# An antibody Fv against the toxin of a Fic family toxin-antitoxin system

The surface covered by this antibody lay near the amino terminus of its target, the toxin component of a Fic family toxin-antitoxin system. It comprised one face of a helix, the loop leading from there into the next helix, and a second loop from further along the chain. Every structure and effect described here came from a computed assessment of the complex, and none was measured.

Target sequence: MSQPDPHQPPRIDVPFLLHAAERLPGDPQVDDLGPLYAAVERMYARAMDRDIYSSPHLKAAALLQTLVKLPCLEHSNEAFAWHSAEAFLALSGHPLSYPPKDAVALVHDASAGSLGIARIARQLRDWTTT

Starting antibody: VH: QVQLVQSGAEVKKPGASVKVSCKGSGYEFPKFNIHWVRQAPGQRLEWIGEIKPYLLKTTYNQKFKGRVTLTVDISASTAYMELSSLRSEDTAVYYCARIRSRKEDYIWGQGTLVTVSS VL: DVVMTQSPLSLPVTPGEPASISCRSSQSLQLPPDIHLLNWYLQKPGQSPQLLIYGASNRASGVPDRFSGSGSGTDFTLKISRVEAEDVGVYYCMQALQTPYTFGQGTKVEIK

Here is the predicted structure of the unmutated complex.
Amino acid sequence: MSQPDPHQPPRIDVPFLLHAAERLPGDPQVDDLGPLYAAVERMYARAMDRDIYSSPHLKAAALLQTLVKLPCLEHSNEAFAWHSAEAFLALSGHPLSYPPKDAVALVHDASAGSLGIARIARQLRDWTTT
Amino acid sequence: QVQLVQSGAEVKKPGASVKVSCKGSGYEFPKFNIHWVRQAPGQRLEWIGEIKPYLLKTTYNQKFKGRVTLTVDISASTAYMELSSLRSEDTAVYYCARIRSRKEDYIWGQGTLVTVSS
Amino acid sequence: DVVMTQSPLSLPVTPGEPASISCRSSQSLQLPPDIHLLNWYLQKPGQSPQLLIYGASNRASGVPDRFSGSGSGTDFTLKISRVEAEDVGVYYCMQALQTPYTFGQGTKVEIK
């Protein structure tokens, strides 16, 4: 049995995000697919022949912020944004360790508009265990 | 107006299958999940499963372990529940419903009596 | 499975009297920040269930204000401040926290 190449992190897509939503407590209905597509397009956006969000942590921050600012589920959009970003980083070889209350505070601050992408990404890097 | 209209009553013998239809109207049918719930005479309501038409995904109550199949025909705005290997204990009124936990836009179909008897 | 337990199972009332129905879950139905995944339904004789209360305390459109829901965690209550003849039927609580969604046994409210 072969393992995935750890030096080519997989690209996530809308099905990945739909799977993440299904695992939330209460299995909230998806009210709007648009933010899922927008989040993926943002993560992998390119300009001038380079990624706008050049690191996995910048991509995760873009994902998190987009999902929390553009609610797509009937409830639990903050949890959805967090779990999706954490799952992406784990898939990319960057597992996190953090106090749960601090993750809640981060997502809440991102929702309130007080955190930009760079600050979110720095916090995610600080929580990365490897 | 928003409605879920179900197919008519059915009488079946043990071992047979039944397929109940549920036609939605007055709303964007594929955007809303359809739940199936049954009620045997004198018994509580029992959740059978859910289909997410927009996502084409199903979740089943394990009690029905492989006997129930939920499908949709999006072009006809119709959900279907098929229950196979019928037993007398399956005699019940079967409902389709839109069920939400955080919003009030719920509707229930009128119910379909399925009677399983020898 | 989350077990939902209602009491009483039978509730004869005199018109104009208050009524109170208890619903208890085997695990908490509360999610942060203050989301409660608990609904109340009324099934009038010969009819489909109709939604009364969603999210433990929010009245559905068209439901009279004599109906109120309260509670959190594992303990929930439906109150009818003054029962009317049209309120007869079976009342069910339902949890929507996890599949299978489960209902209480029902409380039959009837005029005595």

The prefixes H: and L: mark the antibody's heavy and light chains, and target residues have no prefix. Numbering is sequential along each chain. Each mutant was compared with the parent sequence, the best design up to that point.

## Tyrosine in place of H:Arg100

Tyrosine in place of H:Arg100, in CDR-H3, lowered predicted affinity. The mutation exchanged a flexible cation for a neutral ring, but neither antibody could be placed reliably on the target, so no contact could explain the result.

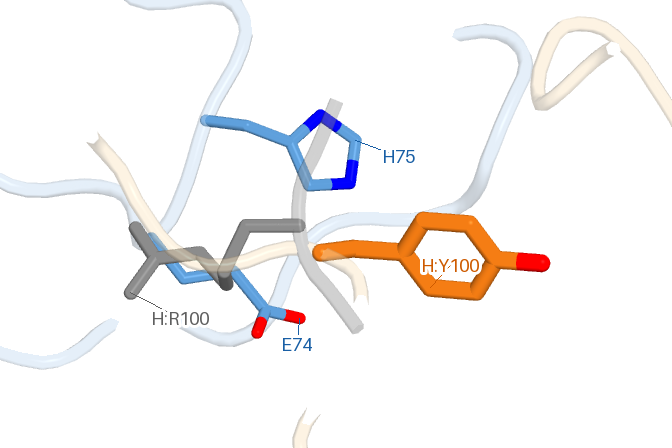
Tyrosine (orange) in place of H:Arg100 (gray), with the old binder laid onto the new pose and target Glu74 and His75 in blue. Only one of the repeated predictions is pictured each time, with dashes for its possible hydrogen bonds; the text goes by what most predictions agree on, which may be fewer bonds.

## Lysine in place of H:Arg100 and tyrosine in place of L:Leu37

With lysine in place of H:Arg100 and tyrosine in place of L:Leu37 in CDR-L1, the modelled interaction got weaker. Lysine preserved the charge, while tyrosine added bulk. The binding geometry remained uncertain, and the effects of the two mutations could not be separated. The starting antibody remained the parent sequence.

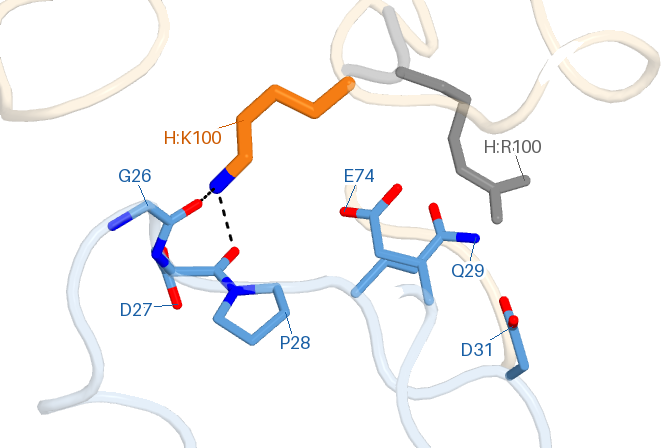
Lysine in place of H:Arg100, with target Gly26, Asp27, Gln29, Asp31 and Glu74.

## Alanine in place of H:Ser101

Predicted affinity was higher with alanine in place of H:Ser101, and this CDR-H3 mutant became the parent sequence. The complex now had a discernible arrangement, in which the alanine just grazed target Glu74. So faint a contact hardly explained the gain; removing the hydroxyl may instead have influenced the shape of the loop.

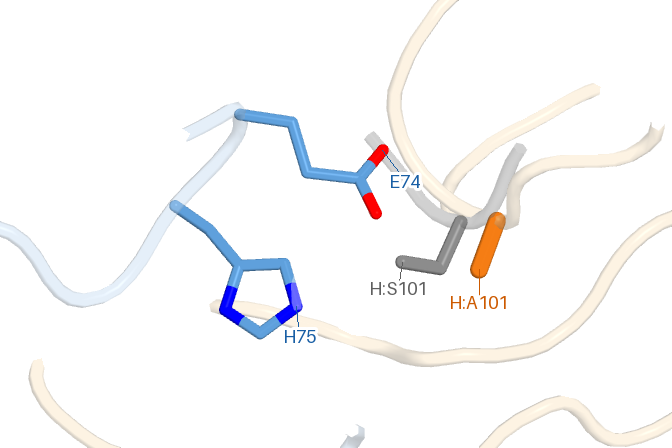
Alanine in place of H:Ser101, with target Glu74 and His75.

## Threonine in place of H:Tyr54

Threonine in place of H:Tyr54, in CDR-H2, made the modelled interaction much weaker and was discarded. The tyrosine had only brushed Leu18 on the target helix, yet without it the antibody's position became uncertain again. A short, branched side chain probably could not supply the reach or broad surface of the ring.

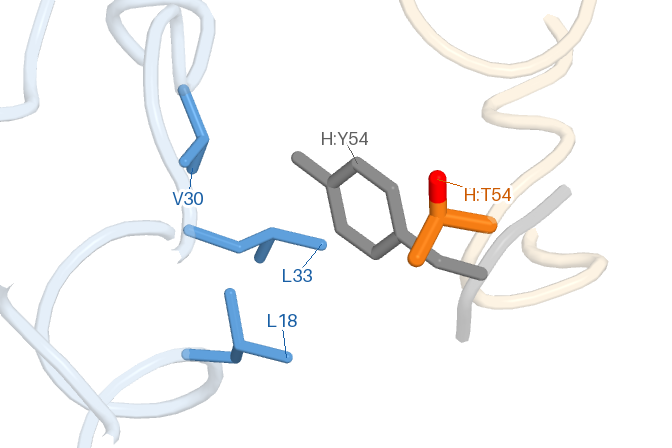
Threonine in place of H:Tyr54, with target Leu18, Val30 and Leu33.

## Glutamine in place of H:Lys31

The modelled interaction got stronger with glutamine in place of H:Lys31, in CDR-H1. Lysine had made only glancing contact with target Gln29, Val30 and Asp31. Glutamine lay against Asp32 and Leu33 and formed a hydrogen bond to the Leu33 backbone, while neighbouring H:Phe32 settled onto Asp31. Despite the acids nearby, a neutral amide apparently fitted better than a long cation that had formed no salt bridge. The mutation was carried forward.

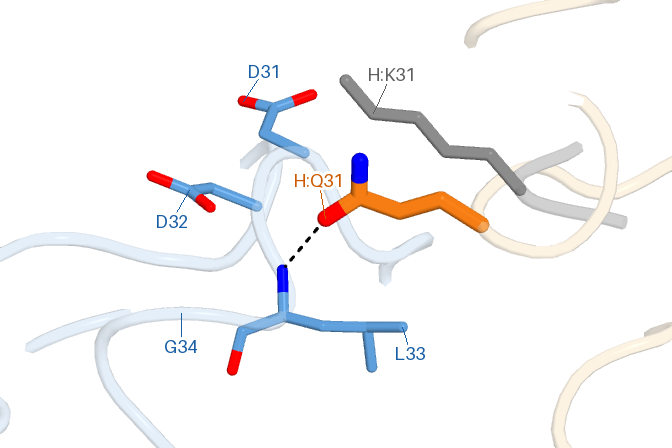
Glutamine in place of H:Lys31, with target Asp31, Asp32, Leu33 and Gly34.

## Leucine in place of H:Phe32

Leucine in place of H:Phe32 gave lower predicted affinity. The phenyl ring had rested on target Asp31, whereas leucine found no lasting contact. Since both residues are hydrophobic, the ring's size and flat face were the likely difference, and phenylalanine was retained.

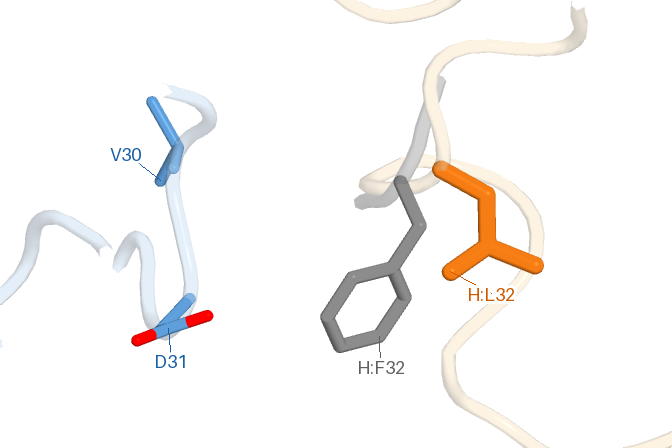
Leucine in place of H:Phe32, with target Val30 and Asp31.

## Leucine in place of H:Gln31 and isoleucine in place of H:Lys57

Combining leucine in place of H:Gln31 with isoleucine in place of H:Lys57, in CDR-H2, left predicted affinity far lower. Leucine still touched target Leu33 and made a main-chain hydrogen bond to Gln29, but the bond to the Leu33 backbone was gone. Isoleucine lay against His19 and Glu22 but could not reproduce lysine's salt bridge to Glu22.

The disturbance spread. H:Lys52 also lost its salt bridge to Glu22, H:Phe32 left Asp31, and H:Asn33 exchanged its packing against Gln29 for a main-chain hydrogen bond. Depriving Glu22 of its countercharges was a plausible cost, although neither mutation was tested alone. Both were dropped.

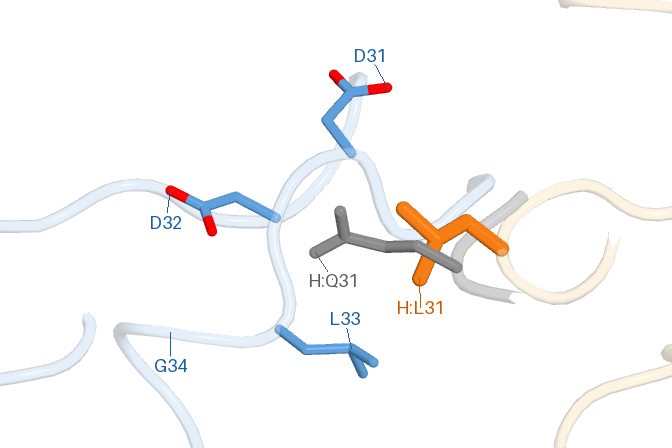
Leucine in place of H:Gln31, with target Asp31, Asp32, Leu33 and Gly34.

## Tryptophan in place of H:Pro30 and leucine in place of H:Ile99

Tryptophan in place of H:Pro30 in CDR-H1, together with leucine in place of H:Ile99 in CDR-H3, strengthened the modelled interaction. Proline had made no consistent contact, whereas the large indole reached target Leu33. Position 99 lost its main-chain hydrogen bond to Gln29, H:Gln31 lost its bond to the Leu33 backbone, and H:Tyr54 drew away from Val30. New hydrophobic contact may have outweighed these losses, but the gain could be assigned only to the pair, which entered the parent sequence.

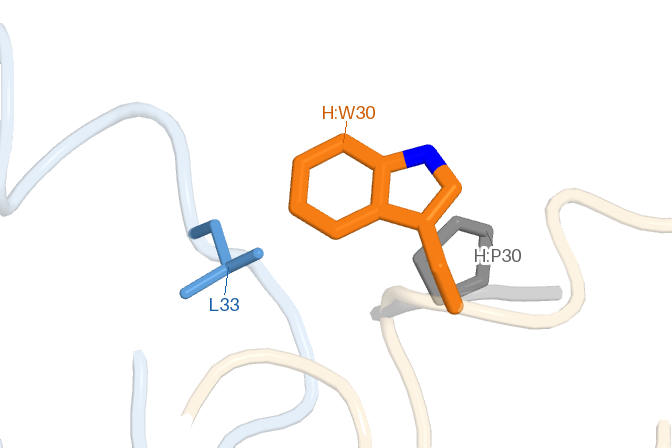
Tryptophan in place of H:Pro30, with target Leu33.

## Serine in place of H:Ala101

Restoring serine in place of H:Ala101 left predicted affinity about the same. Either residue merely skimmed target Gln29. Alanine stayed, although its earlier advantage seemed to have depended on the surrounding sequence. H:Tyr54 regained contact with Val30 in this mutant, without evident benefit.

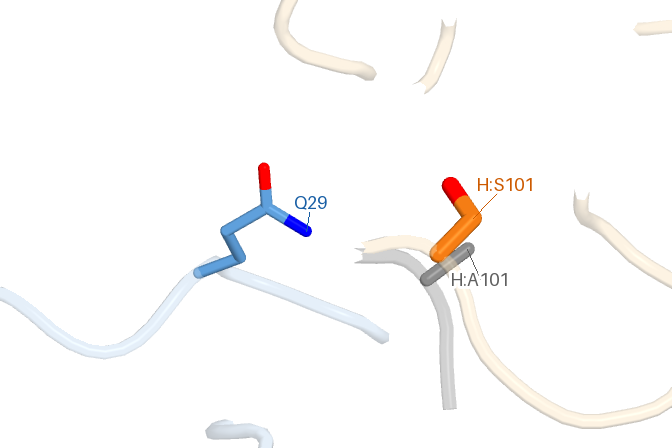
Serine in place of H:Ala101, with target Gln29.

## Alanine in place of L:Leu31

The modelled interaction was essentially unchanged by alanine in place of L:Leu31, in CDR-L1. Leucine had fitted against target Pro25, which alanine scarcely reached, and H:Tyr54 again met Val30. The hydrophobic contact with Pro25 therefore appeared to contribute little. The parent sequence kept its leucine.

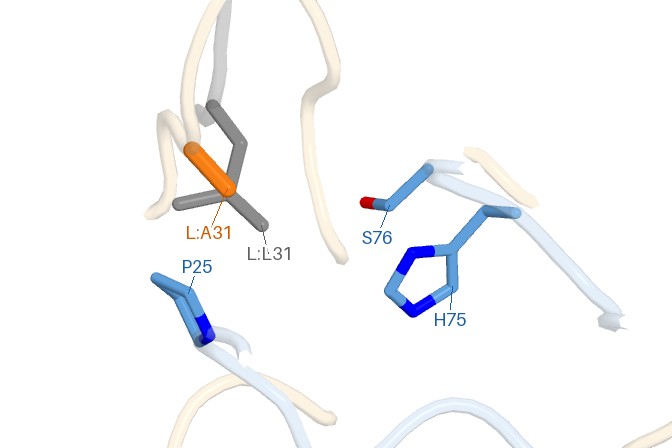
Alanine in place of L:Leu31, with target Pro25, His75 and Ser76.

## Asparagine in place of H:Glu50 and tyrosine in place of H:Ala101

Asparagine in place of H:Glu50 in CDR-H2, paired with tyrosine in place of H:Ala101, made no appreciable difference to predicted affinity. Asparagine removed a negative charge from beside target Asp27 but had no stable contact of its own. Tyrosine extended onto Asp31, H:Leu99 made a main-chain hydrogen bond to Gln29, and H:Tyr54 touched Val30. These changes looked favorable, so the contacts did not explain the neutral result. Neither mutation was kept.

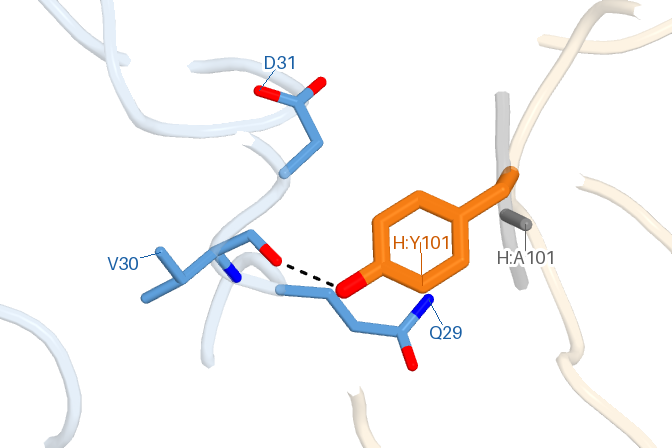
Tyrosine in place of H:Ala101, with target Gln29, Val30 and Asp31.

## Histidine in place of L:Ile35

With histidine in place of L:Ile35, in CDR-L1, the modelled interaction held roughly level. Isoleucine had leaned on target His75, while histidine had no persistent partner; the contact between H:Tyr54 and Val30 reappeared. Packing at light-chain position 35 seemed dispensable, but the mutation offered no advantage and was not adopted.

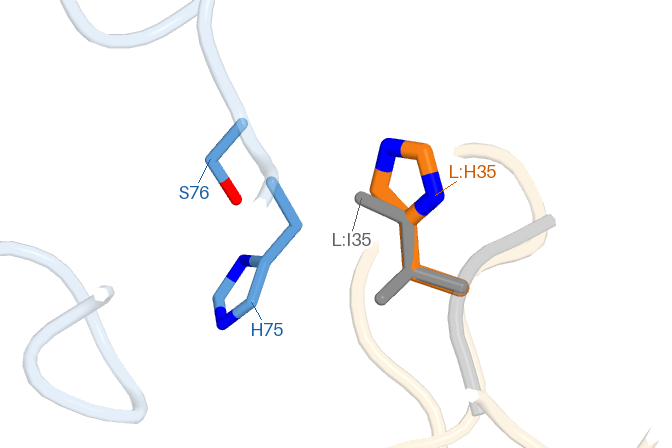
Histidine in place of L:Ile35, with target His75 and Ser76.

## Arginine in place of H:Pro53

Arginine in place of H:Pro53, in CDR-H2, weakened the modelled interaction. Neither residue engaged the target steadily, but their neighbours shifted. H:Tyr54 gained contact with Val14 and a hydrogen bond to Tyr37, while packing was lost between H:Trp30 and Leu33, H:Asn33 and Gln29, and H:Lys57 and Glu22. Proline, which restricts backbone rotation, had probably held the loop in a useful shape, and it was retained.

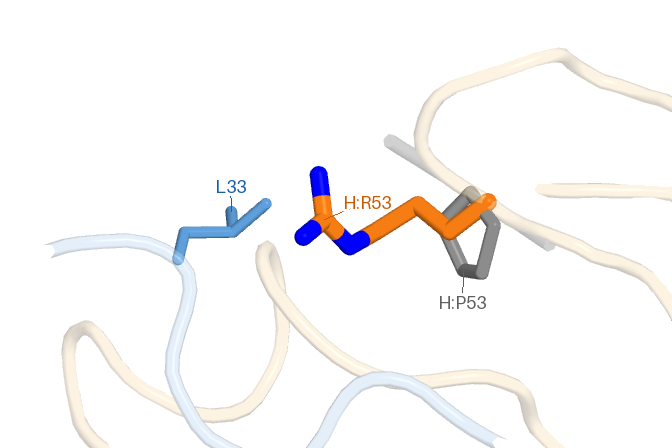
Arginine in place of H:Pro53, with target Leu33.

## Alanine in place of H:Tyr54

Predicted affinity was lower with alanine in place of H:Tyr54, so the parent sequence stood. The ring had by now been seated against target Leu18, which the methyl group only grazed. L:Leu97 lost its hydrogen bond to Gly26, a link between the two backbones, although H:Glu50 gained one to Gln29. Like the threonine mutant, this suggested that a large side chain was needed to reach the helix.

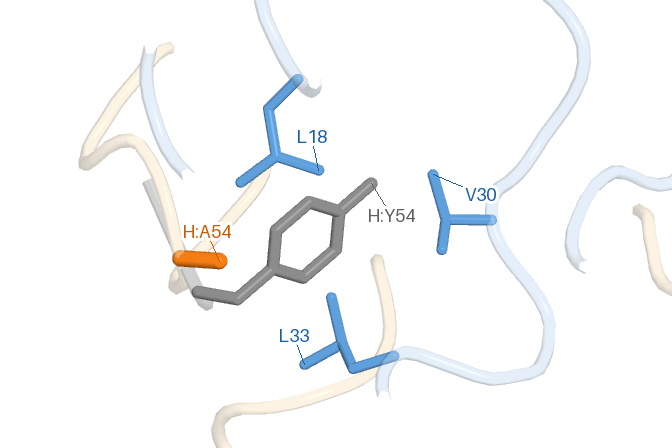
Alanine in place of H:Tyr54, with target Leu18, Val30 and Leu33.

## Lysine in place of H:Arg102

Lysine in place of H:Arg102, in CDR-H3, had little effect on predicted affinity. Arginine had formed a salt bridge with target Asp31, lain along Glu74 and hydrogen-bonded to its backbone. Lysine kept only a light touch on Asp31, while H:Tyr54 recovered Val30. The contacts did not account for this tolerance, though a positive charge near the acids may have sufficed. Arginine stayed.

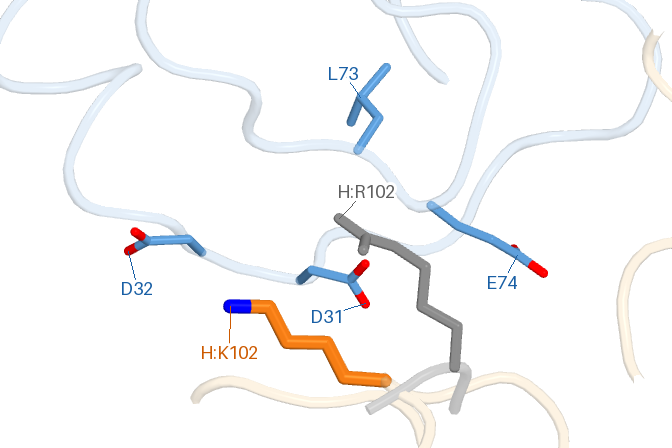
Lysine in place of H:Arg102, with target Asp31, Asp32, Leu73 and Glu74.

## The resulting antibody and what the target favored

The best design was the mutant that added H:Trp30 and H:Leu99 to H:Ala101 and H:Gln31. Its predicted affinity was far higher than that of the starting antibody, and its interface was modelled with moderate confidence.

Final sequence: VH: QVQLVQSGAEVKKPGASVKVSCKGSGYEFWQFNIHWVRQAPGQRLEWIGEIKPYLLKTTYNQKFKGRVTLTVDISASTAYMELSSLRSEDTAVYYCARLRARKEDYIWGQGTLVTVSS VL: DVVMTQSPLSLPVTPGEPASISCRSSQSLQLPPDIHLLNWYLQKPGQSPQLLIYGASNRASGVPDRFSGSGSGTDFTLKISRVEAEDVGVYYCMQALQTPYTFGQGTKVEIK

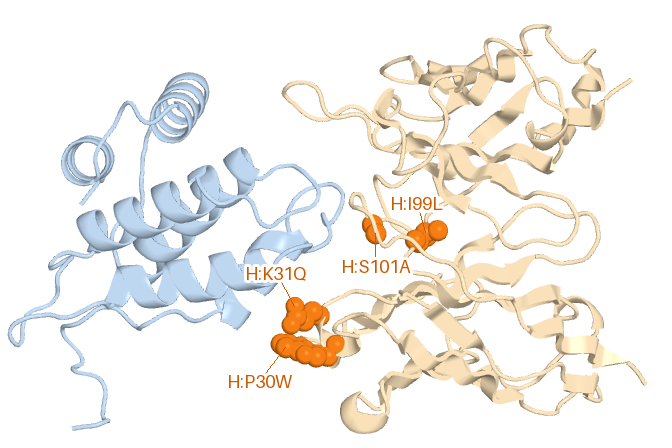
The final complex, with the target pale blue, the antibody pale orange and the side chains that differ from the start as orange spheres.

The predictions favored an interface carried mainly by the heavy chain. Against the target helix, they preferred an aromatic ring at H:Tyr54 for Leu18, with H:Leu55 alongside and H:Pro53 probably shaping the loop. In CDR-H1 they favored the ring of H:Phe32 against Asp31 and the neutral amide of H:Gln31 beside Leu33. H:Trp30 also covered Leu33, although its benefit was seen only together with H:Leu99.

The target's acids were met by cations: H:Lys52 paired with Glu22 and Asp27, H:Lys57 with Glu22, H:Arg100 with Glu74, and H:Arg102 with Asp31. In the central loop, Gln29 formed hydrogen bonds with H:Asn33, H:His35 and the backbone of H:Arg100, while the Gly26 backbone bonded to H:Arg100 and L:Leu97. Several of these residues were never mutated, so their importance rested on the modelled structure alone.

There was room for variation at H:Ala101 once the other mutations were present, at L:Leu31 and L:Ile35, and for lysine at H:Arg102. The predictions argued against shrinking H:Tyr54 or H:Phe32, putting arginine in place of H:Pro53, or putting tyrosine in place of H:Arg100. They also strongly disfavored making H:Gln31 and H:Lys57 hydrophobic together.